The binder covers a mostly helical surface of a DUF1652 domain-containing protein from Pseudomonas. The patch is formed by a helical stretch near the N-terminus, the loop that follows it and another helix from later in the chain, and it mixes aliphatic side chains with polar and charged ones. The binder is a nanobody (VHH).

Target sequence: MFLSALELRNIVESSFLPKRCQCTLSPDLSMTVKVYSDNETDHLDLCVTGIDAHRLNGCREINHLIAELRTDLEHKTHSQLLSPKSKAH

Starting nanobody: EVQLVESGGGLVQAGGSLRLSCAASGRTSNILLVGWFRQAPGKERTFVARILLFLDETYYADSVKGRFTISRDNAKNTVYLQMNSLKPEDTAIYYCAAIELDSPSLEYQYWGQGTQVTVSS

Here is the predicted structure of the unmutated complex.
């Protein structure tokens, strides 16, 4: 399946609805995904940069990306709450 | 040019079930997603559920999670909303809506006329 940049953006952004998501694709096919908080228009819950869009050519690859992003979104929340203290030496 | 027609609404007792249909016609190729919304009298239209047709992935509002199921029939260009364990609070006009894959924005472009669901206590 061949997807335009607009179509790829729409697939990625829609996968986070109703959360607001901004997906941008640079000319070198480096993609950035920002997912915003439901309760605050400017607060980012996730920002992932440097995604290689060259391989995003079909349902399997895109589904894997979305799953990874959703996992990152959950883990960022958990990591902020559960970050271990640095061990003192 | 996509036309959406809802059907399946009606009057049902609390605890009952209904299945709504959203039939798409016209240029139905490359629909990105279909969503269900509802509007109770005097209230704003609110999100119920959506299905991403490219990824076959569903999402539900908290108020309906576990009671409603959105699904599709690929051959019929039809999306369904199975509504179980209905409550009087579910009384509303239910609308289906769609976004095309190449839409310039993620705003629902096409809307059905709505189907009334009334849940009596």
């Amino acid at each position: 399946m061949f997807l335009s940049a607009l179509e790829l953006r729409n697939i990625v952004e829609s996968s986070f609805l109703p959360k607001r998501c901004q997906c941008t694709l640079s000319p070198d096919l480096s993609m950035t995904v920002k997912v915003y908080s439901d309760n605050e228009t400017d607060h980012l819950d996730l920002c992932v940069t440097g995604i290689d869009a060259h391989r995003l050519n079909g349902c399997r690859e895109i589904n894997h990306l979305i799953a990874e992003l959703r996992t990152d979104l959950e883990h960022k929340t958990h990591s902020q709450l559960l970050s271990p203290k640095s061990k003192a030496h | 040019e996509v036309q959406l027609v809802e059907s399946g609404g009606g009057l049902v007792q609390a605890g009952g079930s209904l299945r709504l249909s959203c039939a798409a016609s016209g240029r139905t190729s490359n629909i990105l997603l279909v969503g269900w919304f509802r509007q109770a009298p005097g209230k704003e239209r609110t999100f119920v559920a959506r299905i991403l047709l490219f990824l076959d992935e569903t999402y539900y509002a908290d108020s309906v999670k576990g009671r409603f199921t959105i699904s599709r029939d690929n051959a019929k260009n039809t999306v369904y909303l199975q509504m179980n364990s209905l409550k009087p609070e579910d009384t509303a006009i239910y609308y289906c809506a769609a976004i095309e894959l190449d839409s310039p924005s993620l705003e629902y472009q096409y809307w059905g006329q709505g189907t009334q669901v009334t849940v009596s206590s």

All structures are computed, and effects on binding are judged in silico from a model's rating of the interface, with nothing measured. Numbering runs sequentially along each chain and follows no antibody scheme. Target residues are always identified as such, and all others belong to the nanobody. Each step is made from and compared with the current lead, initially the starting design.

Step 1 introduces S103Q in CDR3, and predicted binding is greatly reduced. S103 forms a backbone hydrogen bond with target N10, whereas the glutamine variant cannot be placed reliably on the target. Glutamine has the same backbone groups, so the difficulty may lie in accommodating a larger side chain at this point in the loop.

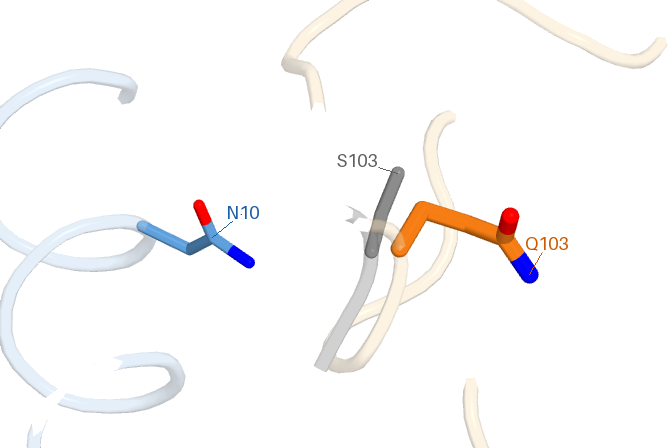
S103Q beside target N10, with the old side chain in gray, the new one in orange and the target in blue. Each close-up shows one of several predicted models, with close polar atoms joined by dashes; the discussion ignores those that don't recur across predictions.

Step 2, L52F/D102N, is far inferior by the score. In CDR2, phenylalanine lies against target S14 and S15, as leucine does. In CDR3, residue 102 only grazes target L6, E7 and N10, whether it is charged or neutral. These unchanged contacts do not explain the loss.

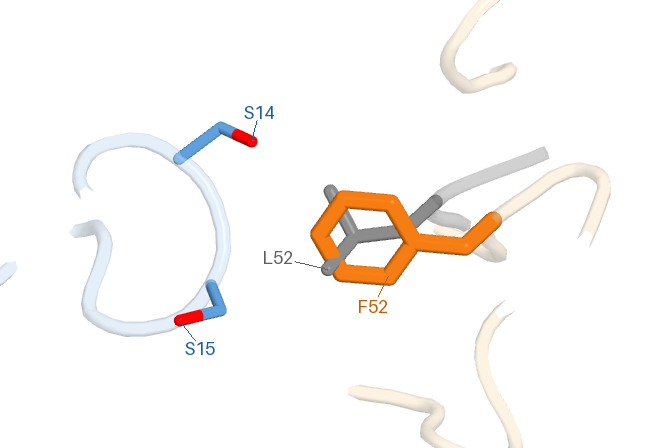
L52F with target S14 and S15.

In step 3, L33I/S103D underperforms in silico by a wide margin. L33 in CDR1 skims target S14 and L17, while isoleucine settles against target S14. D103 keeps the backbone hydrogen bond to target N10. Elsewhere, F54 gains target L3 and L55 gains target I62, but R50 loses its hydrogen bond to the backbone of target L17, and L52 leaves target S14. An added carboxylate near an acidic helix may be unfavorable, although the two replacements cannot be separated.

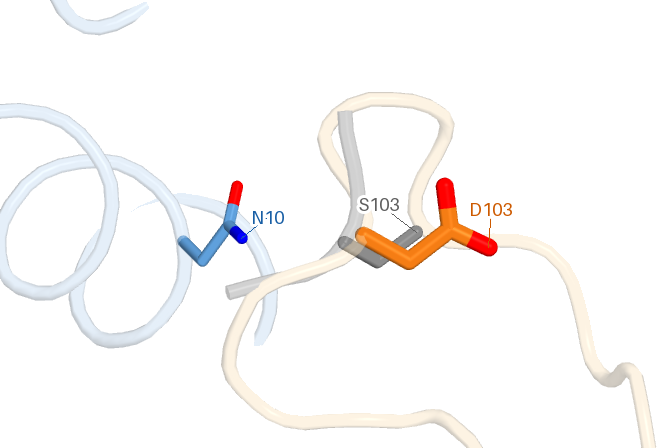
S103D next to target N10.

Step 4 combines E57D in CDR2 with L106I in CDR3, and predicted binding is improved. Aspartate keeps the salt bridge to target R70 with a shorter side chain. Isoleucine stays on target N10 and E13 but trades target S14 for target L17, a more hydrophobic partner. Framework residue F47 now meets target P18, L55 reaches target C59, and F54 exchanges target I62 for target L3. Better nonpolar packing or a less flexible salt bridge could account for the gain. Both replacements are carried forward in the current lead.

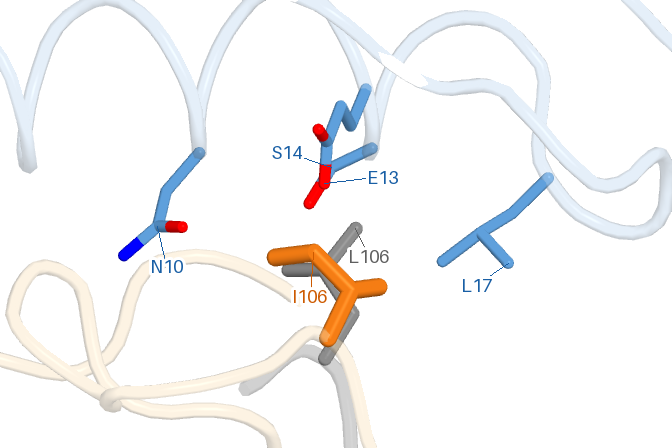
L106I among target N10, E13, S14 and L17.

Step 5, R50Q/L55E in CDR2, is predicted to be very harmful. R50 donates hydrogen bonds to the backbone of target S15 and L17, while glutamine only brushes target L17. L55 rests on target I11, C59, I62 and N63, of which glutamate retains just the asparagine, adding a hydrogen bond to it. F47 loses target P18, and F54 shifts from target L3 back to target I62. Removing the positive charge near target R70 apparently does not make up for the lost backbone bonds and hydrophobic cover.

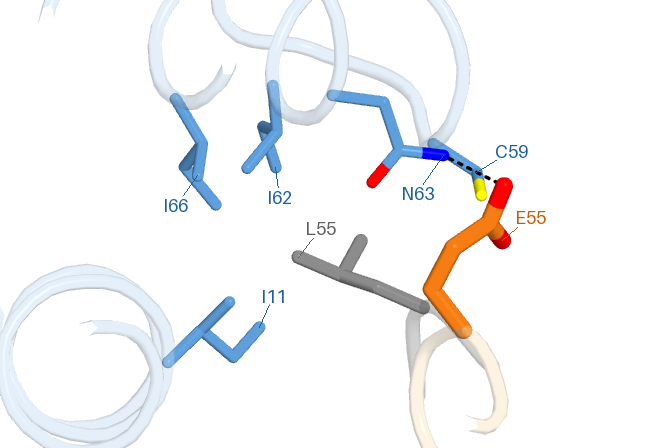
L55E with target I11, C59, I62, N63 and I66.

With L52V/L55A in step 6, predicted binding is sharply reduced. Valine keeps leucine's contact with target S14 but gives up target S15. Alanine withdraws from target I11, C59 and I62 and scarcely reaches target N63, although F54 picks up target I62. Shortening both side chains probably leaves CDR2 underpacked, but the share of each is unknown.

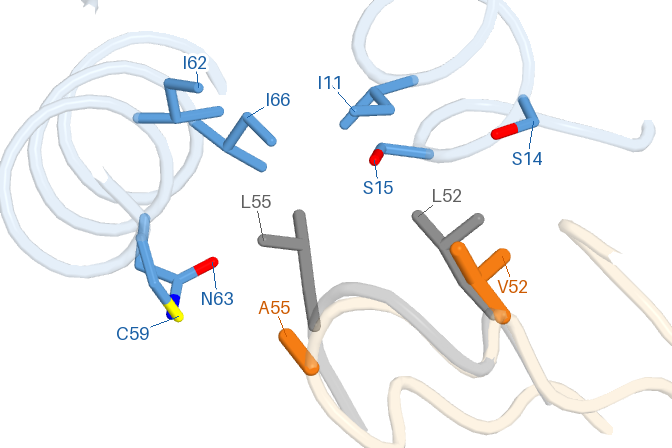
L52V/L55A facing target I11, S14, S15, C59, I62, N63 and I66.

Step 7 makes the single replacement I106K, which is markedly inferior by the score. Lysine remains against target N10 and E13, adding a hydrogen bond to the former and a salt bridge to the latter. It lacks isoleucine's contact with target L17, however, and L55 parts from target C59. Polar bonds form at the expense of bonds to water, so these may be worth less than the nonpolar packing they displace.

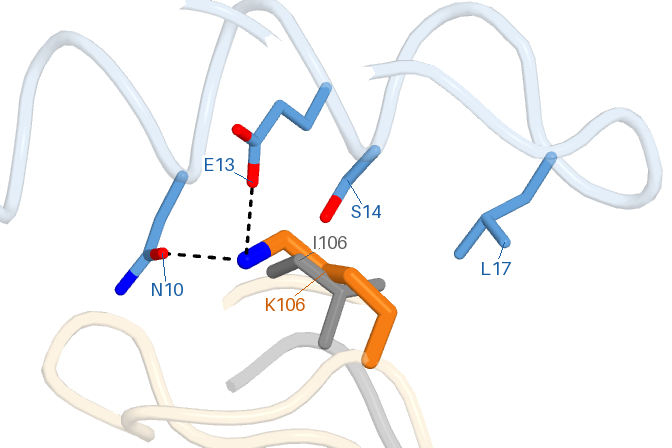
I106K alongside target N10, E13, S14 and L17.

L52K, in step 8, underperforms severely in silico. Leucine lies over target S14 and S15, but no dependable binding geometry emerges with lysine. A long, charged side chain may be hard to accommodate here, though there are no trustworthy new contacts against which to check that idea.

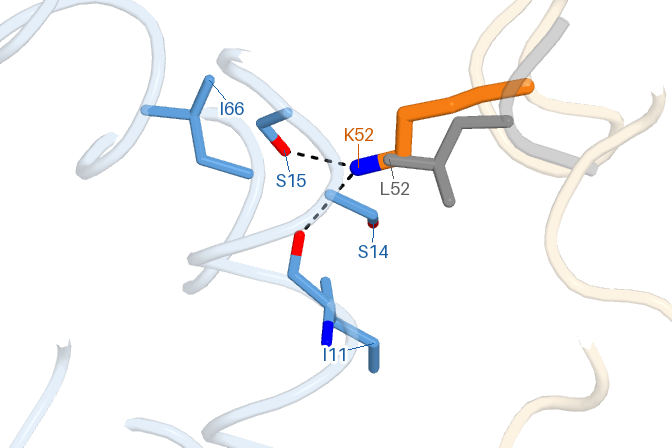
L52K with target I11, S14, S15 and I66.

Step 9 introduces F54Y/L101I, which outperforms the current lead in silico. In CDR2, tyrosine keeps the ring's contacts with target L3, I11 and C59 and drops the one with target M1. In CDR3, isoleucine preserves both the packing against target E7 and I11 and the backbone hydrogen bond to target N10. Both replacements retain the chemistry that covers target I11, and the contacts show neither why the pair helps nor which member matters. The current lead now includes both.

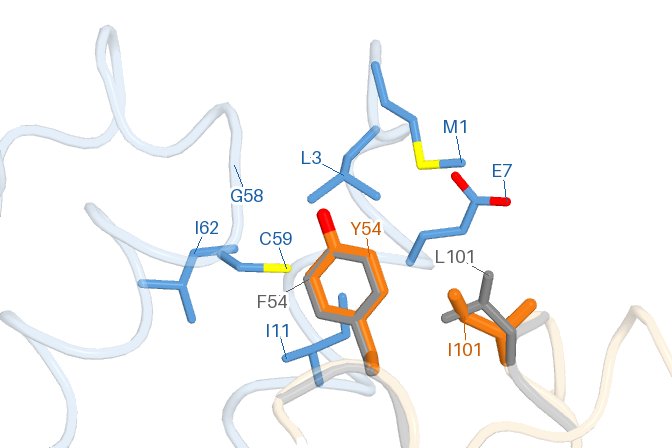
F54Y/L101I with target M1, L3, E7, I11, G58, C59 and I62.

In step 10, R50L/L55A is predicted to be highly harmful. The variant has no reliably modelled position on the target. Leucine cannot make the side-chain hydrogen bonds that R50 offers the backbone of target S15 and L17, and alanine is probably too short to span target I11, C59, I62 and N63 as L55 does. Either loss could contribute.

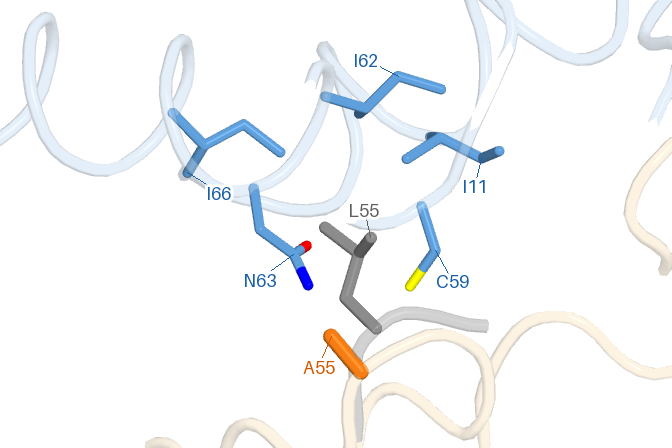
L55A opposite target I11, C59, I62, N63 and I66.

Step 11, L55Y/D102T, leaves predicted binding essentially unchanged. Tyrosine gives up leucine's contacts with target I11, C59 and I62, stays on target N63 and forms a hydrogen bond to target S15. Its neighbor Y54 takes over target I62 and bonds to the backbone of target C59, which may offset the loss. Residue 102 remains peripheral, lightly touching target L6 and N10 and now also target E7. The pair is not carried forward.

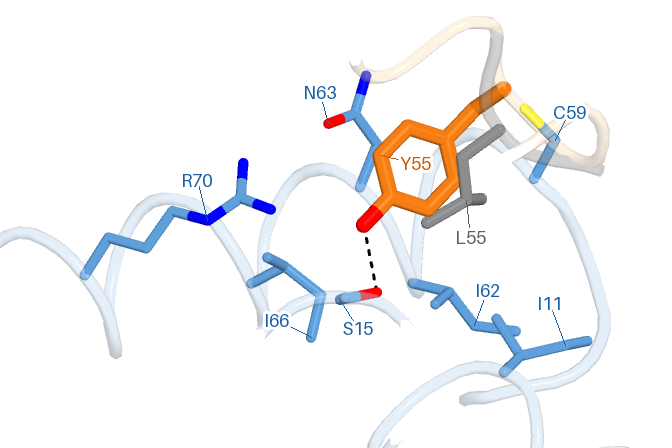
L55Y with target I11, S15, C59, I62, N63, I66 and R70.

Step 12 pairs the same tyrosine with a reversion, L55Y/I106L, and is inferior by the score. Y55 again bonds to target S15, here lying against target N63 and I66, and Y54 makes the same gains as in step 11. Leucine at 106 contacts target S14 in place of target L17, while L33 loses target S14. Because Y55 is tolerated in step 11, I106L is the likelier cause, although that comparison also differs at residue 102.

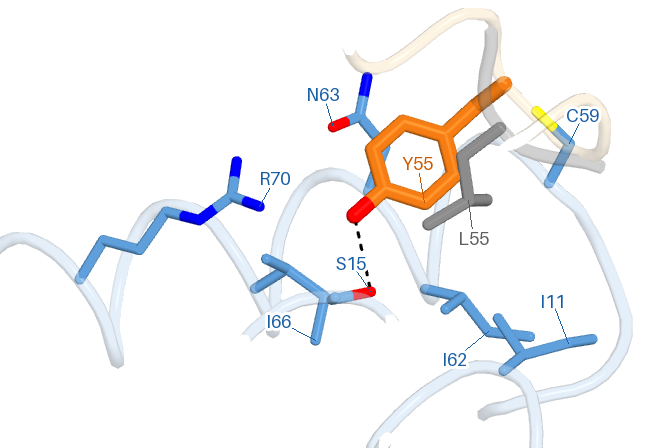
L55Y in this variant, near target I11, S15, C59, I62, N63, I66 and R70.

Predicted binding is reduced in step 13, where I101L/I106L restores two starting leucines. Residue 101 keeps its contacts with target E7, N10 and I11, while residue 106 again moves from target L17 to target S14. Target L17 also loses its packing with L33 and its backbone hydrogen bond from R50. Together with steps 4, 7 and 12, this suggests that isoleucine at 106 helps by engaging target L17, though I106L is never tested alone.

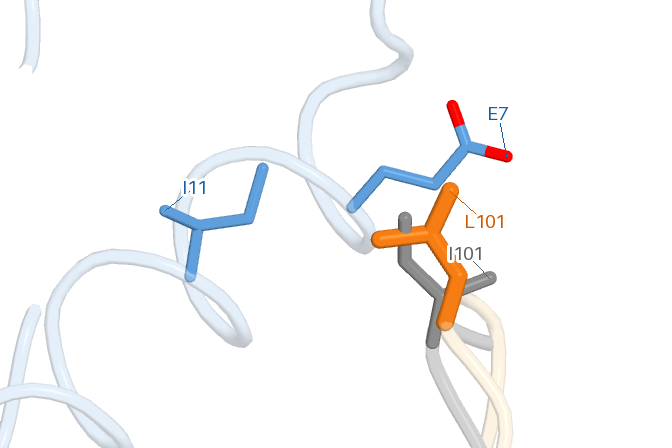
I101L beside target E7 and I11.

Step 14, L52A, underperforms in silico. Alanine makes no persistent contact with the target, so leucine's packing against target S14 and S15 is gone. I106 adds a contact with target S14, which does not appear to compensate in this variant.

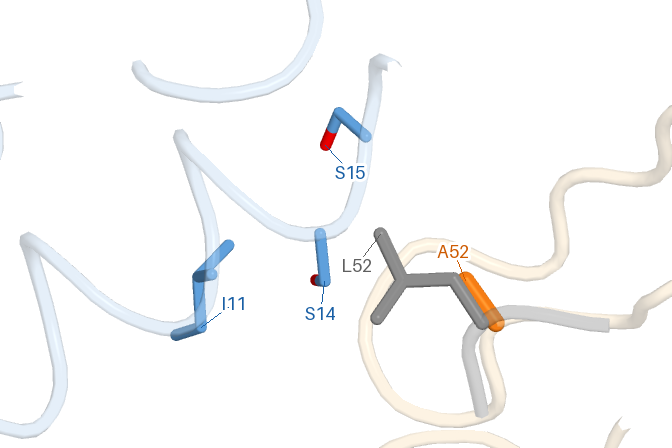
L52A with target I11, S14 and S15.

In step 15, L52S is predicted to be harmless, rating about level with the current lead, which is retained. Like alanine, serine leaves target S14 and S15, and I106 gains target S14. This time R50 also presses against target S15, and L55 forms a backbone hydrogen bond with target N63. These adjustments may explain why serine fares better than alanine, and they suggest that direct contact from residue 52 is dispensable when its neighbors compensate.

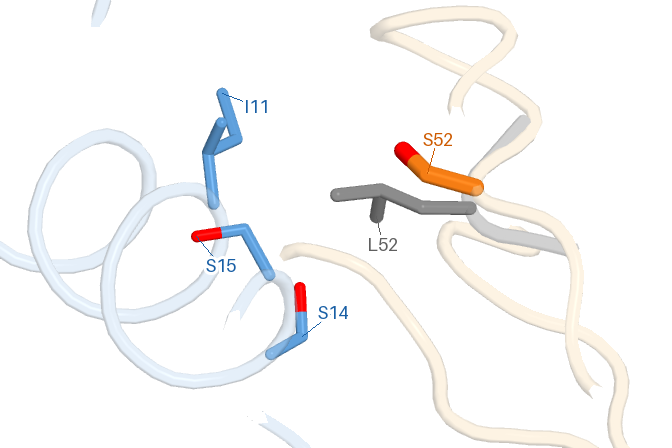
L52S near target I11, S14 and S15.

Step 16 introduces L33V in CDR1, and the variant is superior by the score. Leucine contacts target S14 and L17, whereas valine keeps only the latter. R50 now lies against target L17 as well as bonding to its backbone. The gain belongs to this replacement alone, and a plausible reason is that the smaller side chain lets the arginine settle closer to the target loop. L33V joins the current lead.

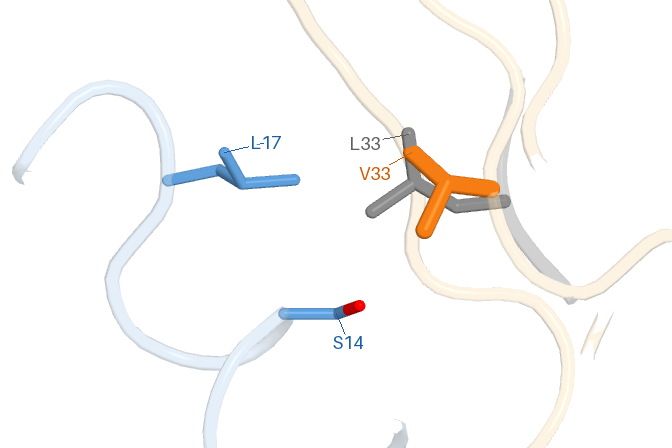
L33V with target S14 and L17.

With R50K/L52I in step 17, predicted binding is greatly reduced. Lysine bonds to the backbone of target S14, S15 and L17 and, like arginine, sits near the positive charge of target R70, but its packing moves from target L17 to target S15. Isoleucine keeps leucine's contacts with target S14 and S15. L55 gains a backbone hydrogen bond to target N63 and I106 reaches target S14, while V33 loses target L17. Thinner packing around target L17 may outweigh the added bonds, although neither replacement is isolated.

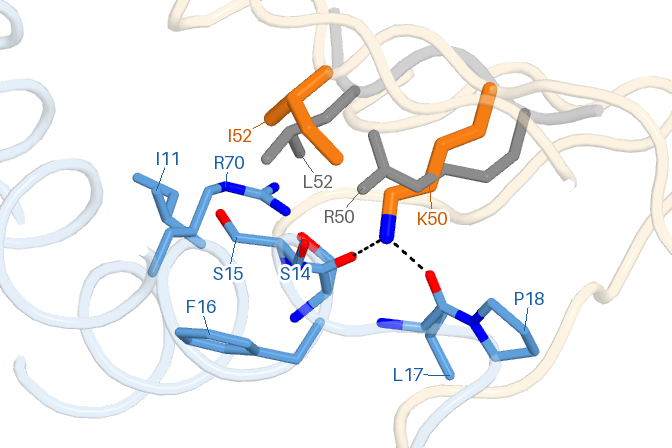
R50K/L52I with target I11, S14, S15, F16, L17, P18 and R70.

The best design overall is the current lead from step 16. It carries L33V/F54Y/E57D/L101I/L106I, far outperforms the starting nanobody in silico and has a confidently modelled interface.

Final nanobody: EVQLVESGGGLVQAGGSLRLSCAASGRTSNILVVGWFRQAPGKERTFVARILLYLDDTYYADSVKGRFTISRDNAKNTVYLQMNSLKPEDTAIYYCAAIEIDSPSIEYQYWGQGTQVTVSS

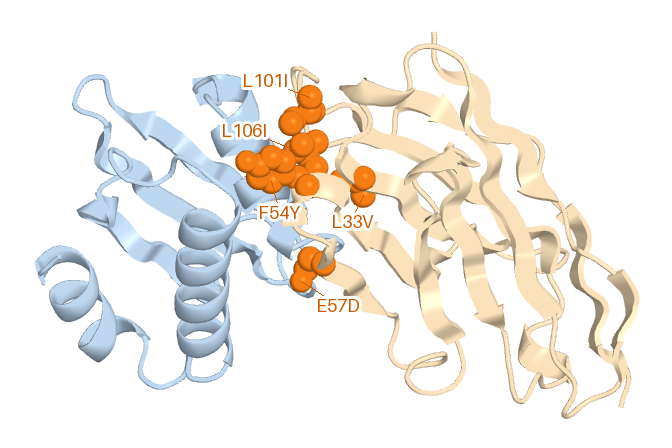
The whole final complex, with the target in pale blue, the binder in pale orange and the side chains that differ from the start as orange spheres.

The predictions favor a binder that covers two nonpolar areas of this target with closely fitting side chains. At the loop bearing target L17 and P18, they favor a compact valine at 33 and isoleucine at 106 against the leucine, with the aromatic F47 and Y59 against the proline. Arginine at 50 bonds to the backbone of target S15 and L17. Despite its proximity to target R70, every variant lacking it rates far lower, although each also carries a second replacement.

Around target I11 and C59, the favored arrangement has an aromatic ring at 54 and a large uncharged residue at 55, with L32 and I101 adding aliphatic cover for target I11. The accompanying polar contacts come from an acidic residue at 57, preferably aspartate in combination with I106, which pairs with target R70, and from backbone hydrogen bonds joining I101 and a small S103 to target N10. Position 52 accepts leucine or serine, while alanine is less suitable.

The predictions argue most directly against lysine at 52 or 106 and glutamine at 103. Paired replacements also cast doubt on alanine or glutamate at 55, aspartate at 103, and aromatic or beta-branched residues at 52. Overall, they favor conservative changes of shape that preserve packing around target I11 and L17 over extra hydrogen bonds or salt bridges gained at its expense.